Researcher: The target is a Nitrospinaceae protein containing the N-terminal domain of RecO, a DNA replication and recombination mediator. What is the site like?

Modeller: It spans several strands, a loop and a helical stretch, mixing nonpolar and charged side chains. All structures and binding outcomes here are predicted, not measured.

Researcher: The target sequence is MALYKTRAIVLKSINLSESDRLVTFLTENSGKIKCVAKGARKVKNQFWGSLEPMSQVNLIYFGKENQNLYRLNQADIIDSSQLSAKILKKFIKEYIFWS

The starting minibinder, 68 residues long, is SPEVMRAFKKAVKKILKLARDTKITDPKLNKMAFSAMRRLMRKMGRGDQSDSTMKSFISAVKEIAANV

Predicted structure:
């Protein structure tokens, strides 16, 4: 198992359990990945809204090469404009509804 | 422009569908998709919602889709 670092864009973030979220990222160099963000649904969690769709983050994730589901270790916001998120969320909402 | 907006909406749906269906497996195409999305987010984050910005994104998505 290893830690990986990459820039990434949050494509989708959904509830996985009572306390966790399943987050899909488009990474700069490693394609699309899925991560479990443990504790991300807790009121005071380490991610602090960095996992909203169309957020750009510095991502650290953990697992084996070519794993189906990774563990999210860290996601630090690089750029999180409300205007871009609002417009893109509108279009993504329409896509998710029909897919 | 309504025409540009409709084409832009289709391009957003297309690149997200390609990414979710794992059609972007080539590292070069993946970097193109990441760069296109990052540029779009940066420009719109600065308030640039012009037809030029949307057309630039549309062109990038068409190129990616043509090469998957």
């Amino acid at each position: 198992m290893a830690l990986y670092k990459t820039r990434a864009i949050v494509l989708k973030s959904i509830n996985l359990s009572e306390s966790d979220r399943l987050v899909t990222f488009l990474t700069e160099n490693s394609g699309k990945i899925k991560c479990v963000a443990k504790g991300a649904r807790k009121v005071k969690n380490q991610f602090w809204g960095s996992l909203e769709p169309m957020s750009q983050v510095n991502l650290i994730y953990f697992g084996k090469e070519n794993q189906n589901l990774y563990r999210l270790n860290q996601a630090d916001i690089i750029d999180s404009s409300q205007l871009s998120a609002k417009i893109l969320k509108k279009f993504i909402k329409e896509y998710i509804f029909w897919s | 422009s309504p025409e540009v907006m409709r084409a832009f909406k289709k391009a957003v749906k297309k690149i997200l569908k390609l990414a979710r269906d794992t059609k972007i497996t080539d590292p070069k195409l993946n970097k193109m998709a990441f760069s296109a999305m990052r540029r779009l987010m940066r420009k719109m984050g600065r308030g640039d919602q012009s037809d030029s910005t949307m057309k630039s994104f549309i062109s990038a998505v068409k190129e990616i889709a043509a090469n998957v």

Does S35N do anything to binding at all?

Modeller: Not really, it's predicted to be neutral. With either small polar residue at this spot in helix 2, the binder finds no reliable placement on the target. The start remains the working design.

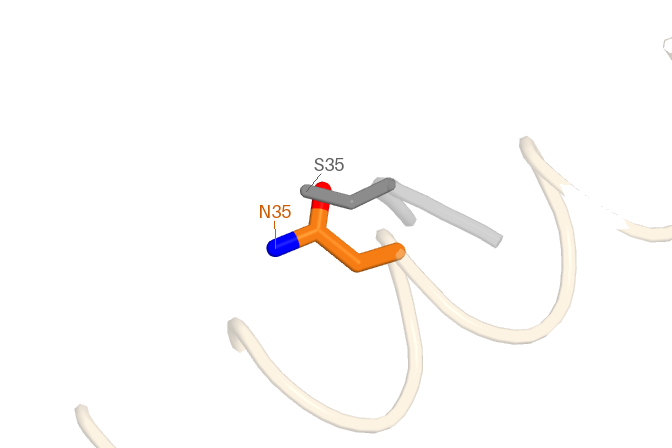
S35N, with the old side chain gray and the new one orange; target residues, blue in other close-ups, are too distant to draw. These views use one predicted model apiece and draw its polar contacts as dashes; a bond that most other predictions lack is treated as absent in the text.

Researcher: Does A19I disrupt the binder's association with the target?

Modeller: No, predicted association is greatly promoted. The binder now docks convincingly, with the backbone of its Ile19, in helix 1, hydrogen-bonded to target Lys32. Alanine has the same backbone, so the gain probably comes from the larger side chain filling space near target Leu26. This mutant becomes the working design.

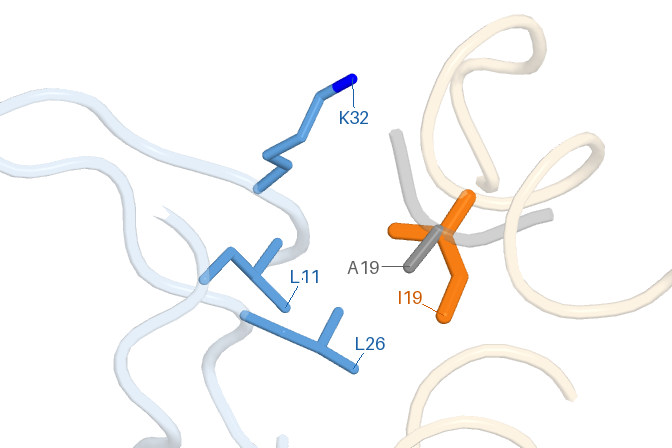
A19I beside target Leu11, Leu26 and Lys32.

Researcher: Does S52D represent an improvement in binding?

Modeller: No; modelled binding is neither better nor worse. Neither residue at this helix 3 position keeps hold of the target. Binder Gln49 gains packing against target Ile87, to no evident benefit, and Ser52 stays.

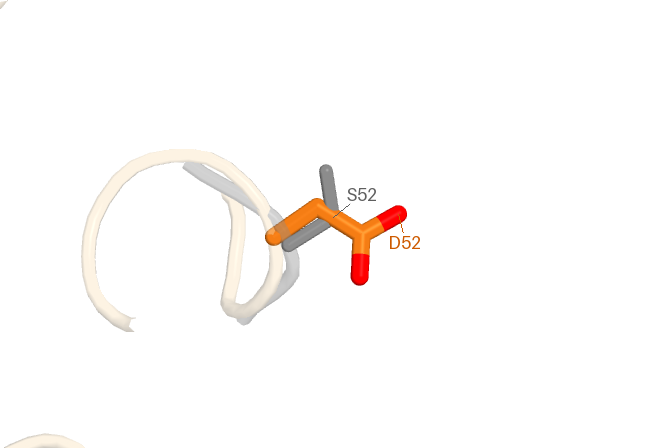
S52D, the old binder laid onto the new pose, with no target residue nearby.

Researcher: In which direction does F34L push binding?

Modeller: Sharply downward, in the prediction. Binder Phe34, in helix 2, lies against target Arg7, Ala8, Ile9, Thr27 and Glu28. With leucine the docking becomes uncertain, perhaps because a smaller, branched side chain cannot cover that patch. Phe34 stays.

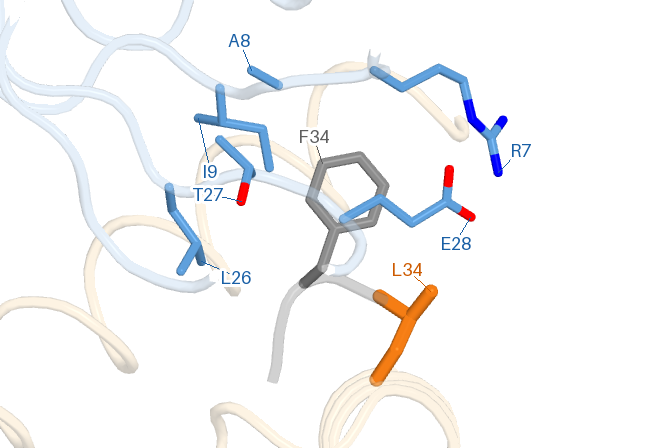
F34L laid onto the earlier pose, near target Arg7, Ile9, Thr27 and Glu28.

Researcher: Does A33D affect binding at all?

Modeller: Yes, it's expected to weaken it severely. Binder Ala33 only grazes target Leu26, yet the mutant has no dependable placement. Burying a carboxylate beside that leucine is probably costly. The swap is dropped.

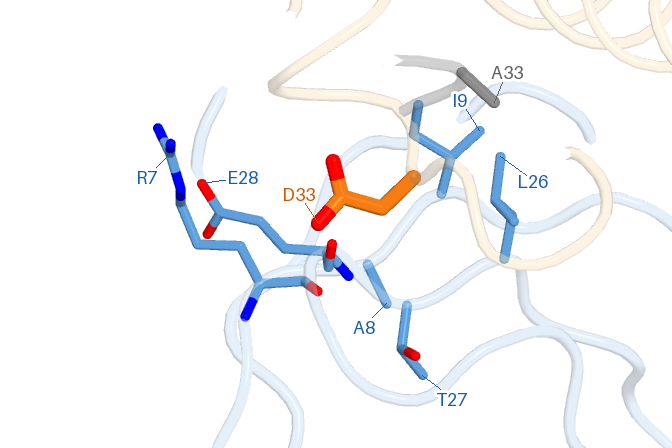
A33D laid onto the earlier pose, near target Leu26, Thr27 and Glu28.

Researcher: Does F34M disrupt association?

Modeller: Yes, computed association is badly disrupted. No clear docking survives. Methionine is hydrophobic but flexible, and seems a poor substitute for a flat ring against the target's strands. The working design keeps phenylalanine.

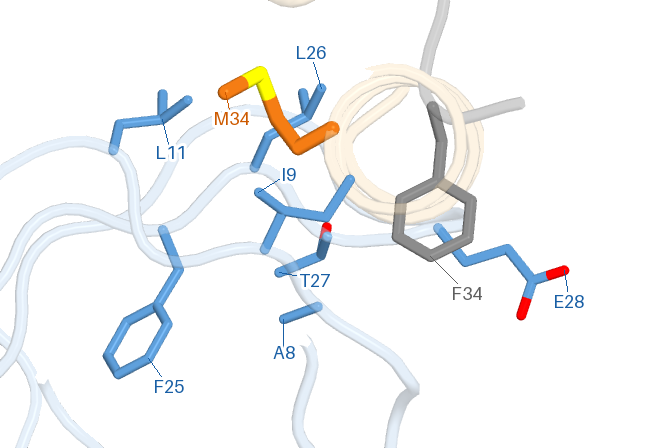
F34M laid onto the earlier pose, near target Ala8, Ile9, Leu26 and Thr27.

Researcher: Is the I19D mutant an improvement?

Modeller: No, a large predicted regression. Binder Ile19 bonds through its backbone to target Lys32, whereas the mutant never settles convincingly. Although aspartate could in principle pair with lysine, this spot appears to need nonpolar bulk. Ile19 stays.

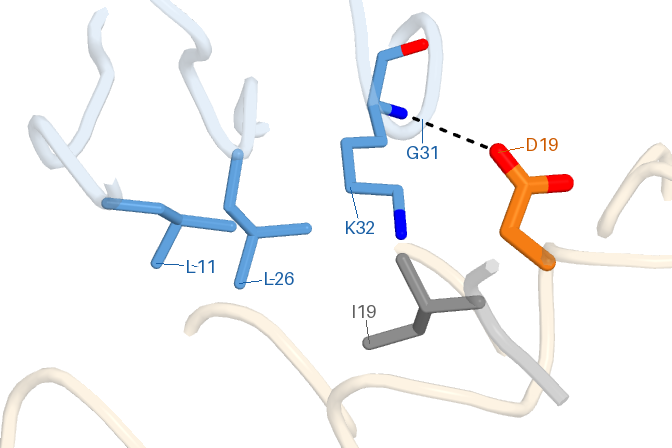
I19D with target Leu11, Leu26, Gly31 and Lys32.

Researcher: Which way does F34K push binding?

Modeller: Far downward, as modelled. The well-defined complex is lost, probably because lysine removes the ring and brings charge toward target Ala8 and Ile9. Phe34 is retained.

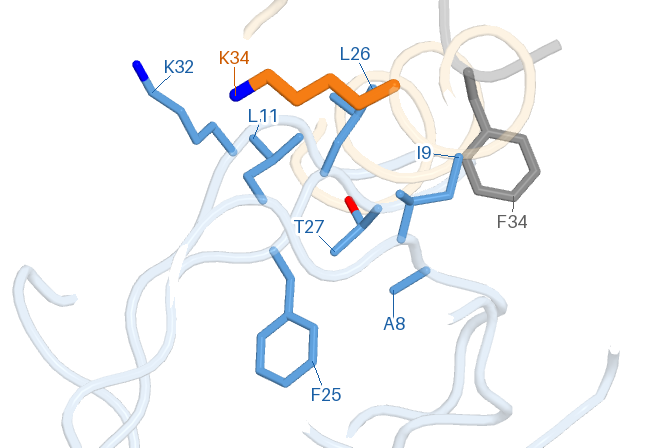
F34K laid onto the earlier pose, near target Ala8, Ile9, Leu26 and Lys32.

Researcher: Does F8M do anything to binding?

Modeller: Yes, it greatly weakens predicted binding. Binder Phe8, in helix 1, rests against target Phe91, and with methionine the placement is unreliable. That aromatic pairing may anchor this end of the interface, so Phe8 stays.

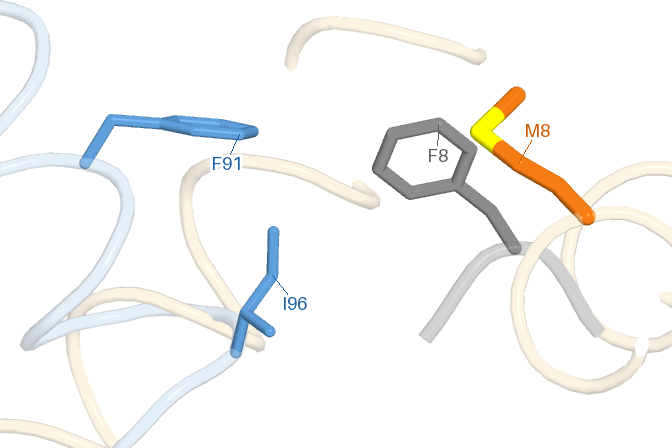
F8M laid onto the earlier pose, near target Phe91 and Ile96.

Researcher: Does R20E disrupt association with the target?

Modeller: No, association is predicted to be promoted. Binder position 20 keeps its backbone hydrogen bond to target Lys32, while binder Ile19 trades its own bond for packing on that lysine. Replacing a positive charge with a negative one near Lys32 plausibly explains the gain. The working design is now A19I+R20E.

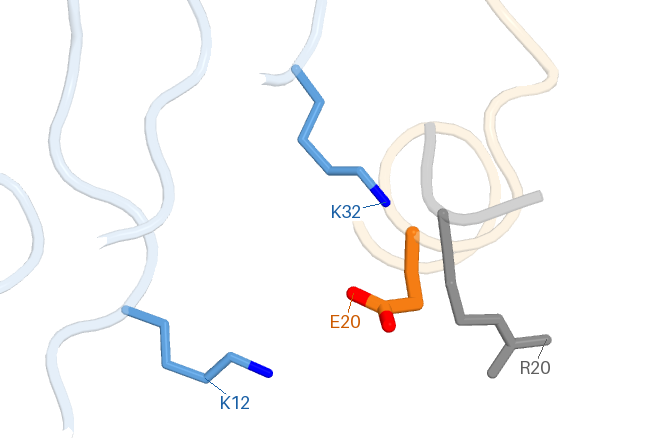
R20E with target Lys12 and Lys32.

Researcher: Does R38D represent an improvement?

Modeller: Yes, a computed improvement. Binder Arg38, in helix 2, packs against and hydrogen-bonds to target Gln56, but sits near the like charge of target Arg7. Aspartate keeps a bond to Gln56 and forms a salt bridge with Arg7, apparently turning repulsion into attraction.

Elsewhere, binder Thr22 and Asn30 gain hydrogen bonds to target Lys32 and the Gly31 backbone, respectively. Binder Met37 settles onto target Ile9, while binder Lys31 leaves target Glu28. The swap joins the working design.

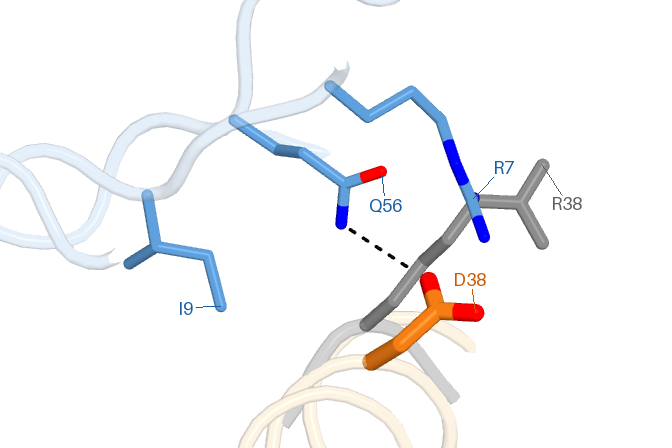
R38D with target Arg7, Ile9 and Gln56.

Researcher: In which direction does Q49Y push binding?

Modeller: Downward, by prediction. Gln49, in a binder loop, just brushes target Ile87. Tyrosine packs against it, but binder Met41 loses its packing on target Gln56, which may outweigh the added contact. Gln49 stays.

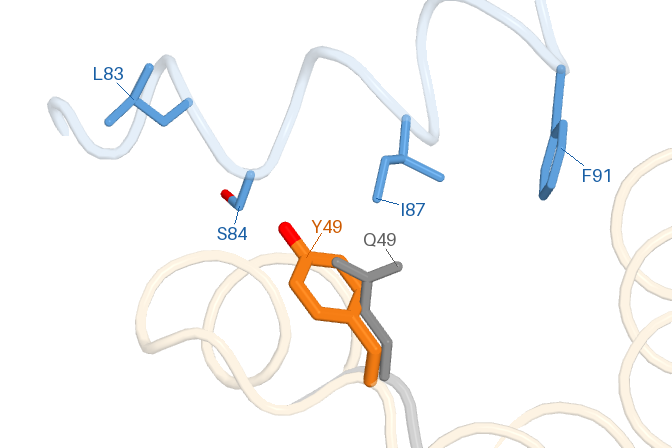
Q49Y with target Leu83, Ser84, Ile87 and Phe91.

Researcher: Does R42I change binding at all?

Modeller: Not really, it's modelled as neutral. Binder Arg42 lies close to target Arg7; isoleucine removes that like charge but makes no lasting contact. Any repulsion here is presumably mild. The swap isn't carried forward.

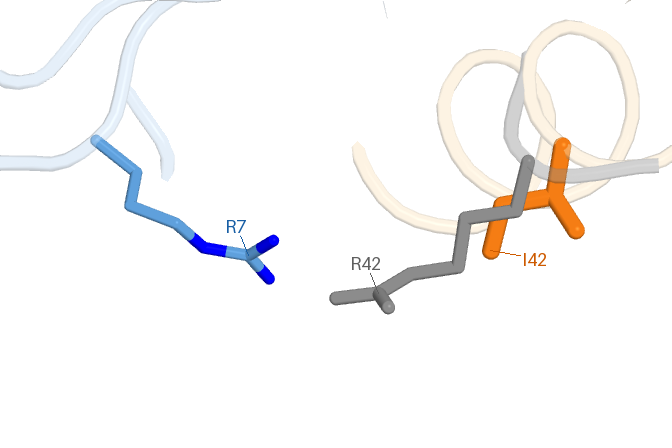
R42I with target Arg7.

Researcher: Does E20A disrupt association?

Modeller: Yes, predicted association is heavily disrupted. Alanine keeps the backbone hydrogen bond to target Lys32, so the contacts don't explain the drop. Lost electrostatic attraction is one possibility. Binder Glu20 stays.

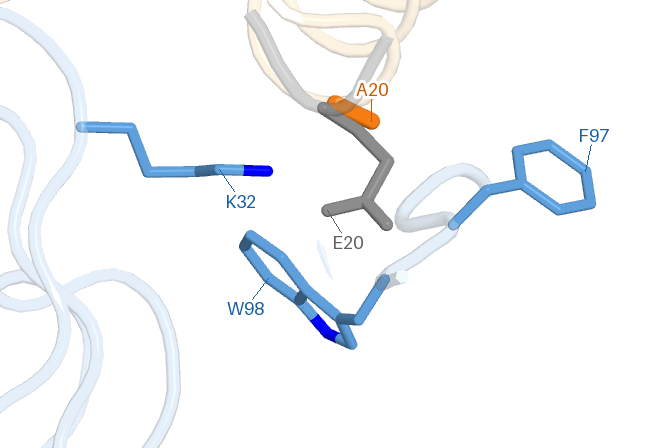
E20A with target Lys32, Phe97 and Trp98.

Researcher: Is F8L an improvement in binding?

Modeller: No, a modelled regression. Leucine still packs against target Phe91, and binder Met5 and Met41 gain target Ile87 and Leu88, respectively. But binder Asp38 loses its salt bridge to target Arg7, binder Thr22 its bond to target Lys32, and binder Met37 its packing on target Ile9. The smaller side chain may shift the whole binder. Phe8 is kept.

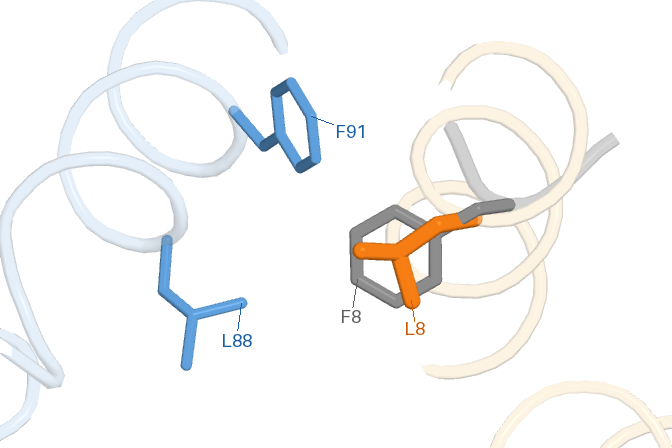
F8L with target Leu88 and Phe91.

Researcher: Where does M32A push binding?

Modeller: Downward, as computed. Neither residue at binder position 32 engages the target consistently. Binder Lys31 regains target Glu28, but binder Thr22 and Met41 lose their contacts with target Lys32 and Gln56. The effect looks indirect, perhaps through the seating of helix 2. Met32 stays.

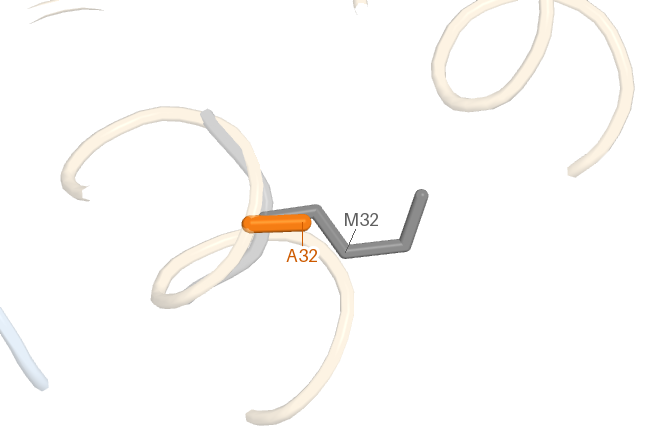
M32A, with no target residue close enough to draw.

Researcher: Does G45I do anything to binding?

Modeller: Yes, it's predicted to weaken it greatly. Binder Gly45 skims target Ser80, Leu83 and Ser84. Isoleucine packs against target Leu88, binder Phe8 reaches target Tyr95, and binder Leu40 and Met44 meet target Phe91. Meanwhile binder Met5, Lys13 and Met37 lose their packing on target Phe91, Tyr95 and Ile9, respectively. The bulk seems to force a poorer fit, and Gly45 stays.

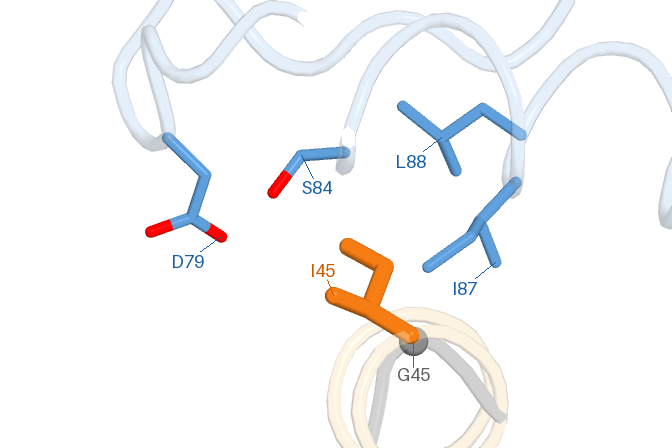
G45I, the old binder laid onto the new pose, with target Asp79, Ser84, Ile87 and Leu88.

Researcher: Which design ranks best overall?

Modeller: A19I+R20E+R38D, predicted to bind far better than the start, with a confidently modelled interface. Its sequence is SPEVMRAFKKAVKKILKLIEDTKITDPKLNKMAFSAMDRLMRKMGRGDQSDSTMKSFISAVKEIAANV

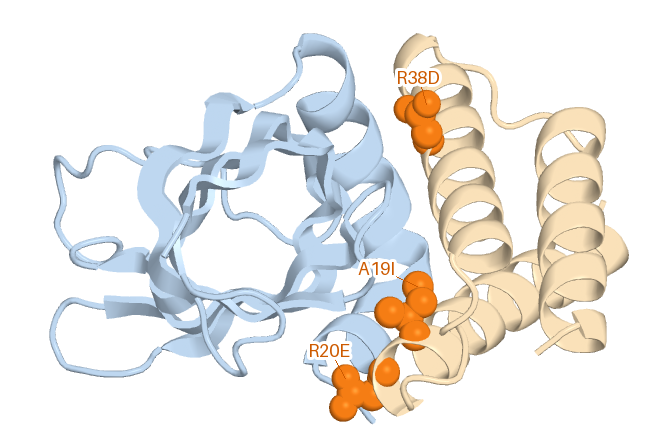
The final complex, target pale blue and binder pale orange, with the side chains changed by A19I+R20E+R38D as orange spheres.

Researcher: What does this target want from a binder?

Modeller: The predictions favor three nonpolar anchors: Ile19 against target Leu26 and Lys32, the Phe34 ring across the target's strands, and the Phe8 ring on target Phe91. Around these they favor acidic side chains facing positive charge, with Glu20 near target Lys32 and Asp38 paired with target Arg7. Binder Met37, Met41 and Met44 add packing, and binder Lys13 bridges to target Glu94, though no swap tests these directly.

They disfavor charge at binder positions 19, 33 and 34, leucine or methionine in place of either ring, extra bulk at Gly45 or Gln49, and trimming Glu20 or Met32 to alanine. A new contact seems to be of little use when it unseats the existing ones.